User: A phenylalanine at the very end of the target chain sits on a strand that a minibinder is designed to pair with. The target is a bacterial peroxiredoxin, and the binder has 71 residues.

Target sequence: MWSEEFDSKILYVQTHGVDDPGRSATPFFLAASAAAMDSEVMIYFTMYGPTLLQREVVDKIGPKGDRGQPLRHFIDQATTLGVRLLVCQPSLDLNDLELDSLIDGVEMIGGAAFNDLAINADAVISF

Starting binder: SKLIITVSDEEMPVLDQFAILLGKAVADPKYAQKLVDYFEKNKGKFNKDLREFPRRELDKYLRWLYRKLNQ

The predicted pose of the binder on its target:
């Protein structure tokens, strides 16, 4: 899943979702910055994290509520630079979500794939 | 060397502000000094394990910026 073309490989793990909107943008900021500086970057959303990726949510909430940019702005900055967004089925089930209720481009991966990503990353940073 | 870090609630605000400044500095070098100053002033607020991650990202930024300015 990781390529050999990049200087470093960073895996962010987002565990908080709409339950903590003030923390919602930080992984996207870090991911976009790292990708702009030629790192290969993925964000794995688990626990409540997938709730941030709902099509009905991303235009309505942001880290400063309604005073700043919506979450979609930060997501788009990251994905435009090649950041991949990953979810797991158990976390979708936990939150009563389906993959098709999330924004386009989100990939579902299993536990074996996550383990492989984590083992081969240079950094794993959990939020 | 590999980093495996979980960000604590106590560290989250300082990391968030660092991330915002890093993003600004990548987009516009006029923020480079503010980023450096923020890290140096606040590095003691990071847990020792977490402190290594923003330090590595700052070092990458400065090397990346140097390359951009010399091309």

How do the two fit together?

Model: Every structure and outcome here is computed from models of the complex, and none is measured. The binder's Leu3, Ile5 and Val7 make backbone hydrogen bonds along the target's last strand, which ends in that residue, Phe127. The binder's first helix lies against the target helix running from Arg23 to Met37, and its third helix adds contacts through Phe53, Lys60, Tyr61 and Trp64. Each mutant is made from the best binder so far, the template, and compared with it.

User: What happens on changing phenylalanine 53 to methionine?

Model: This is predicted to be very harmful. Phe53 rests against the target's Tyr12 and Ile125, whereas the mutant cannot be placed on the target with confidence. A flexible methionine may be a poor substitute for a broad, rigid ring, though there are no reliable new contacts to confirm that.

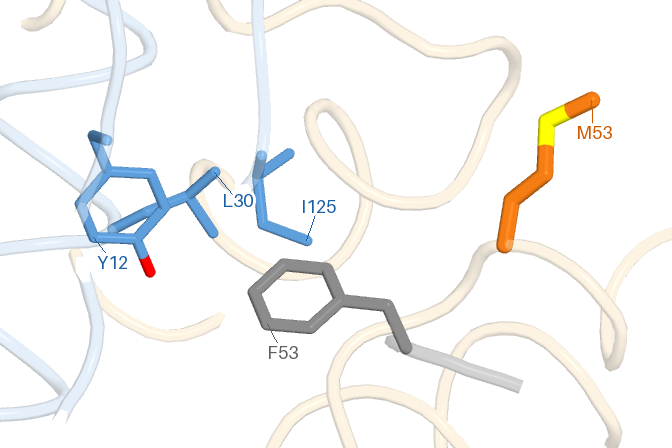
Phenylalanine 53 to methionine, laid onto the template's pose, with the old side chain gray, the new one orange, and the target's Tyr12, Leu30 and Ile125 blue. Each close-up shows one of several predicted models, with close polar atoms joined by dashes; some don't hold up in repeat predictions, and the text doesn't count them.

User: And aspartate 16 to serine, in the first helix?

Model: It is predicted to be harmless but no improvement, so the template stays. Serine keeps aspartate's hydrogen bond to the target's Thr26 and also nestles against it, while the binder's Met12 loses touch with that threonine. The bond apparently needs no negative charge.

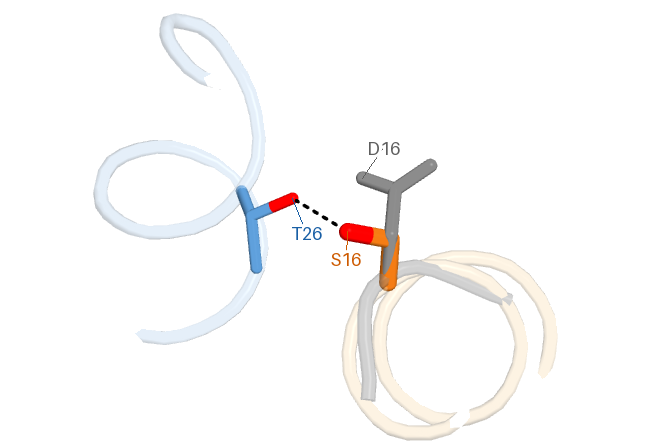
Aspartate 16 to serine, beside the target's Thr26.

User: What about tyrosine 61 to tryptophan?

Model: The mutation is predicted to be harmful. Either ring reaches from the third helix to the target's Met37, so the contacts do not explain the loss.

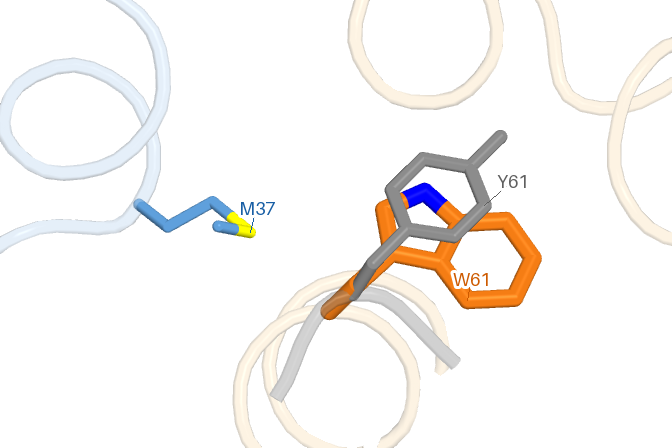
Tyrosine 61 to tryptophan, with the target's Met37.

User: Next door, how does lysine 60 to isoleucine fare?

Model: That too is predicted to be harmful. Lysine hydrogen-bonds to the target's Ser8, and isoleucine trades this for a nonpolar contact with the target's Met37. The polar link seems worth more than another contact with an already well-covered methionine.

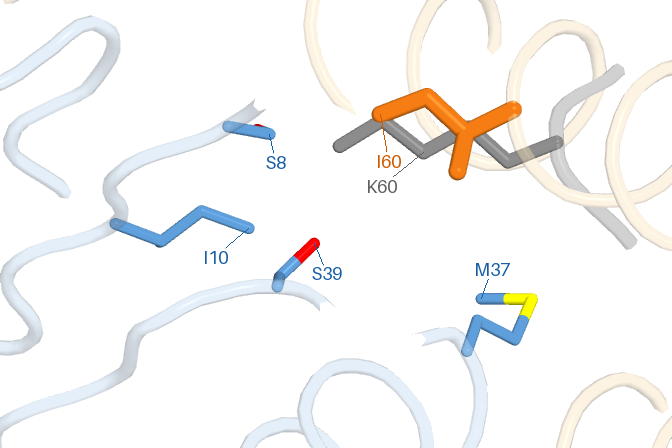
Lysine 60 to isoleucine, with the target's Ser8, Ile10, Met37 and Ser39.

User: What does lysine 2 to tryptophan do?

Model: It is predicted to be severely harmful. From the loop before the binder's strand, Lys2 hydrogen-bonds to the backbone of the target's Ala118, Ile119 and Ala121. A helix ends there, and its exposed carbonyl oxygens are natural partners for a positive amino group. Tryptophan instead bonds to the backbone of the target's Asp122 and lies against that residue and Ala123. The binder's Ser1 gains a contact and its Thr6 loses one, but giving up the helix end is the likelier cost.

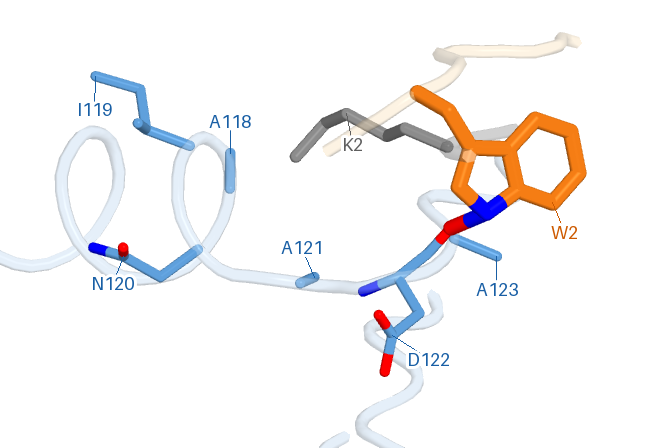
Lysine 2 to tryptophan, with the target's stretch from Ala118 to Ala123.

User: How about alanine 19 to leucine?

Model: The prediction is that this is very harmful. Ala19, in the first helix, sits against the target's Leu30, and with leucine the models give no dependable arrangement of the complex. The helices probably approach too closely here to admit the larger side chain.

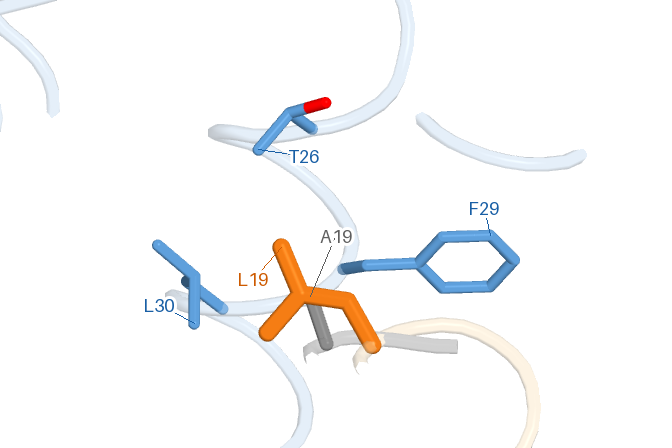
Alanine 19 to leucine, with the target's Thr26, Phe29 and Leu30.

User: And leucine 22 to isoleucine, along the same helix?

Model: This swap is predicted to be harmful. Leucine touches the target's Ser33 and Met37, while isoleucine keeps only Met37, and the binder's Thr6 also parts from the target's Ser126. The two side chains are the same size, so branching nearer the backbone may simply give a poorer fit.

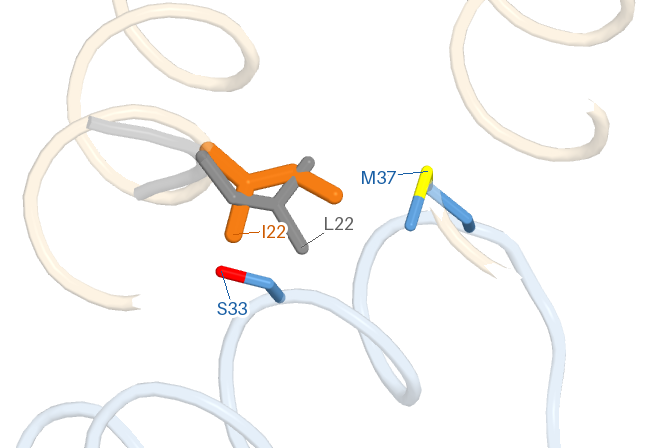
Leucine 22 to isoleucine, with the target's Ser33 and Met37.

User: What comes of lysine 2 to methionine?

Model: It is predicted to be harmful, though less so than tryptophan. Methionine touches the target's Ile119 but makes none of lysine's hydrogen bonds, and the binder's Thr6 again loses the target's Ser126. Both replacements suggest that the amino group matters, since a chain of similar length does not suffice.

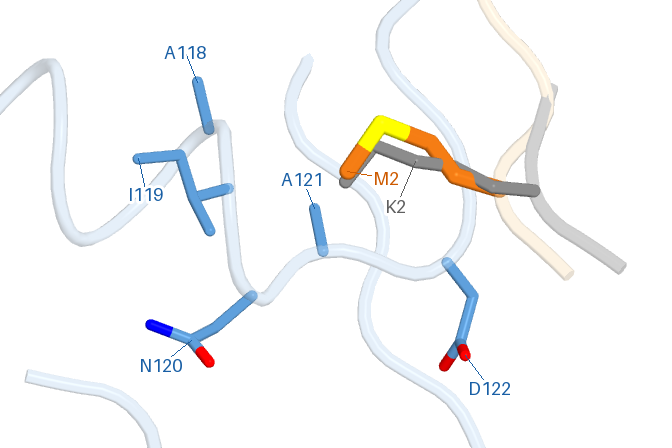
Lysine 2 to methionine, with the target's stretch from Ala118 to Asp122.

User: What about methionine 12 to tryptophan?

Model: This is predicted to be helpful, and the mutant becomes the template. Met12, in the first helix, lies against the target's Arg23, Thr26 and Phe127. Tryptophan keeps those partners, reaches the target's Gly22 and adds a hydrogen bond to Thr26. Its broad ring plausibly fills the space better while offering an NH donor. Elsewhere, the binder's Asp16 settles against the target's Thr26, and its Phe53 against the target's Ala123.

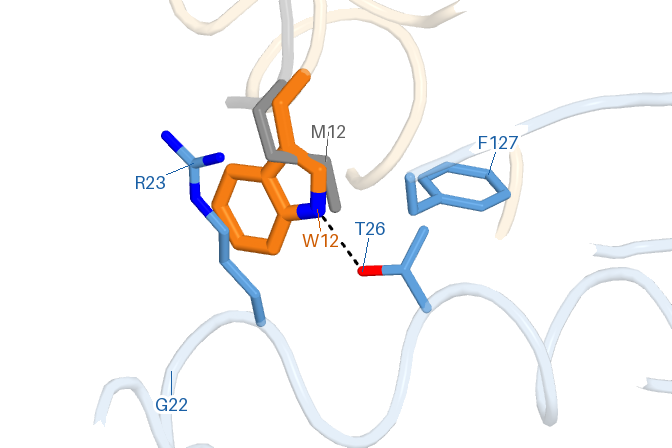
Methionine 12 to tryptophan, with the target's Gly22, Arg23, Thr26 and Phe127.

User: How does valine 7 to proline turn out?

Model: Proline is predicted to be very harmful here. Just past the binder's strand, Val7 pairs its backbone with the target's Ser126 and leans on Phe127. Proline still touches that ring but loses the pairing, as expected for a residue with no backbone NH. The binder's Trp12 also loses its hydrogen bond, and its Leu15 and Phe53 each lose a partner, suggesting that the disturbance spreads.

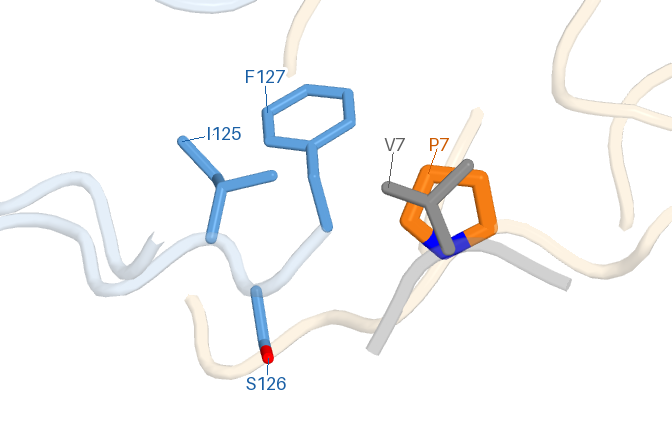
Valine 7 to proline, with the target's Ile125, Ser126 and Phe127.

User: And tryptophan 64 to phenylalanine?

Model: The change is predicted to be neutral, and the template keeps tryptophan. Both rings reach from the third helix to the target's Met37, which the binder's Lys60 also touches in the mutant. The smaller aromatic appears to be enough.

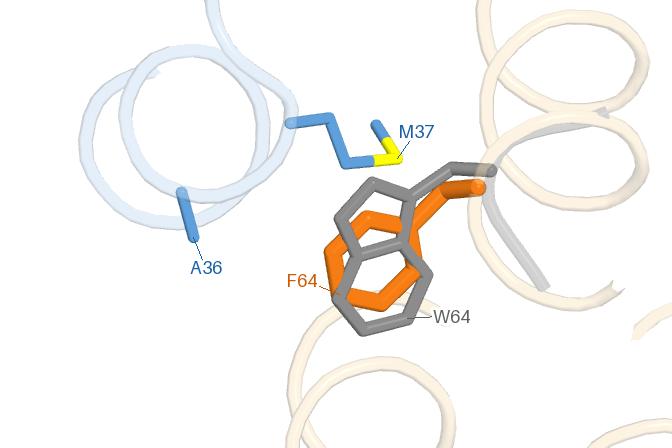
Tryptophan 64 to phenylalanine, with the target's Ala36 and Met37.

User: In that same helix, what does glutamate 57 to phenylalanine do?

Model: It is predicted to be strongly harmful. Glutamate only grazes the target's Ile10, Ala34 and Met37. Phenylalanine presses against these and Leu30, and the binder's Lys60 gains contact with Met37, including a bond to its backbone. However, the binder's Leu15, Leu22 and Phe53 lose the target's Leu30, Met37 and Ile10, respectively. The ring seems to win its contacts by displacing neighbors that already fit well.

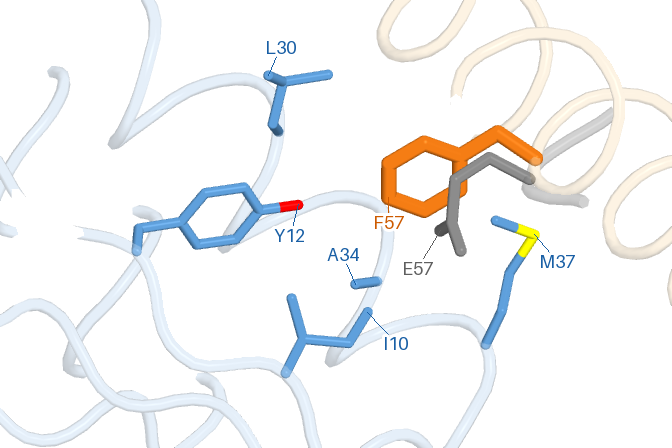
Glutamate 57 to phenylalanine, with the target's Ile10, Tyr12, Leu30, Ala34 and Met37.

User: What about proline 54 to valine?

Model: This mutation is predicted to be helpful, and it joins Trp12 in the template. Neither residue makes lasting contact with the target, and the binder's Phe53 even loses the target's Leu30, so the contacts do not explain the gain. One possibility is that restoring a backbone NH steadies the third helix.

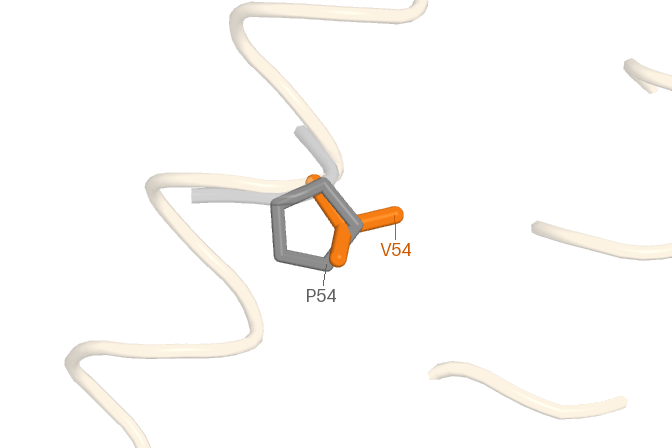
Proline 54 to valine, with no target residue near enough to draw.

User: And valine 7 to serine?

Model: Serine is predicted to be very harmful. It holds neither valine's backbone bond to the target's Ser126 nor its contact with Phe127. The binder's first few residues also rearrange, with Lys2 leaving the target's helix end to pair with the backbone of the target's Val124. Serine has the NH that proline lacks, so the position probably needs both that donor and a nonpolar side chain to keep the strand aligned.

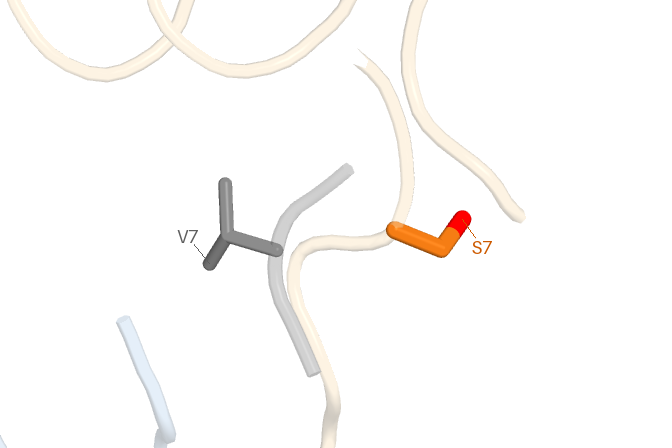
Valine 7 to serine, with the old binder laid onto the new pose and no target residue near enough to draw.

User: How does aspartate 16 to glutamate fare?

Model: It is predicted to be harmful. Aspartate sits against the target's Thr26 and hydrogen-bonds to it, whereas glutamate merely brushes Gly22 and Thr26. The binder's Trp12 loses its own bond to that threonine, and its Ala19 loses the target's Phe29. Since serine is tolerated in the earlier template, short reach seems to matter more than charge.

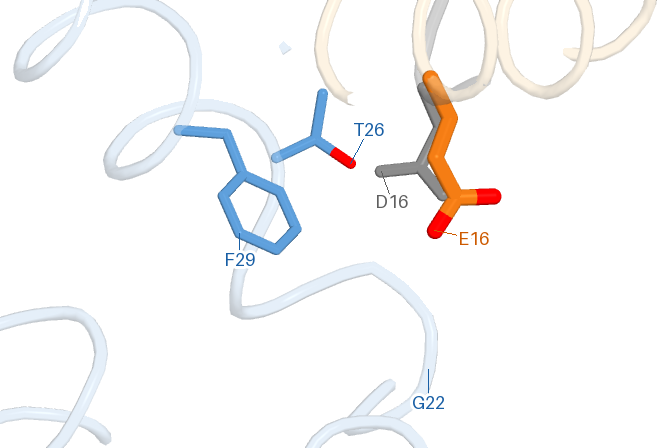
Aspartate 16 to glutamate, with the target's Gly22, Thr26 and Phe29.

User: What happens with aspartate 9 to tryptophan?

Model: The mutation is predicted to be harmless, with no clear gain, so it is not kept. In the loop before the first helix, Asp9 forms a salt bridge with the target's Arg23. Tryptophan instead lies against the target's His16, Asp20 and Arg23, with a backbone hydrogen bond to the arginine. The binder's Pro13 and Asp16 gain contacts too, and together these may roughly offset the lost charge pair.

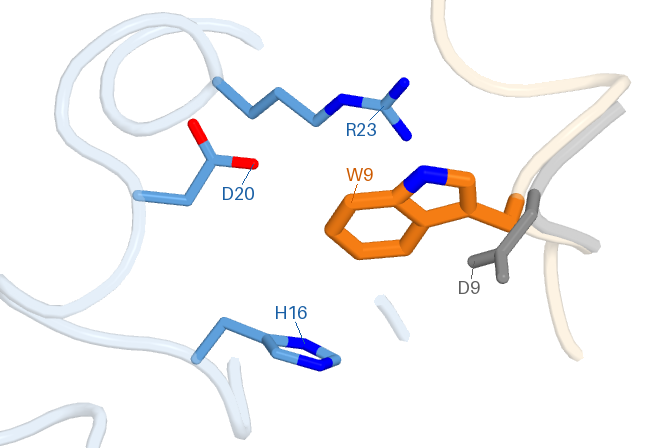
Aspartate 9 to tryptophan, with the target's His16, Asp20 and Arg23.

User: Which design is best overall?

Model: It is the one combining methionine 12 to tryptophan with proline 54 to valine. It is predicted to be far better than the starting binder, and its interface is modeled with confidence.

Final binder: SKLIITVSDEEWPVLDQFAILLGKAVADPKYAQKLVDYFEKNKGKFNKDLREFVRRELDKYLRWLYRKLNQ

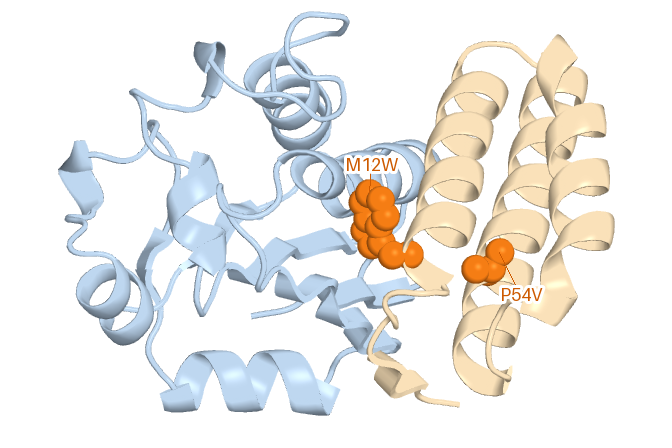
The whole final complex, with the target pale blue, the binder pale orange, and the side chains that differ from the start as orange spheres.

User: So what does this target want from a binder?

Model: The predictions favor a binder that pairs with the target's last strand through Leu3, Ile5 and Val7, held at one end by Lys2 and at the other by valine's contact with the target's Phe127. In the binder's first helix, they favor tryptophan at 12 and a short hydrogen-bonding residue at 16, both facing the target's Thr26, then a small alanine at 19 and leucine at 22. In the third helix, they favor Phe53 against the target's strands, valine over proline at 54, Lys60 reaching the target's Ser8, and Tyr61 beside the target's Met37. Binder position 64 accepts tryptophan or phenylalanine, and position 9 aspartate or tryptophan.

They argue against added bulk at binder positions 19, 57 and 61, a longer acid at 16, isoleucine at 22, methionine at 53, proline or serine at 7, and nonpolar replacements for Lys2 or Lys60. Extra contacts appear to pay off when they leave the existing hydrogen bonds and packing intact.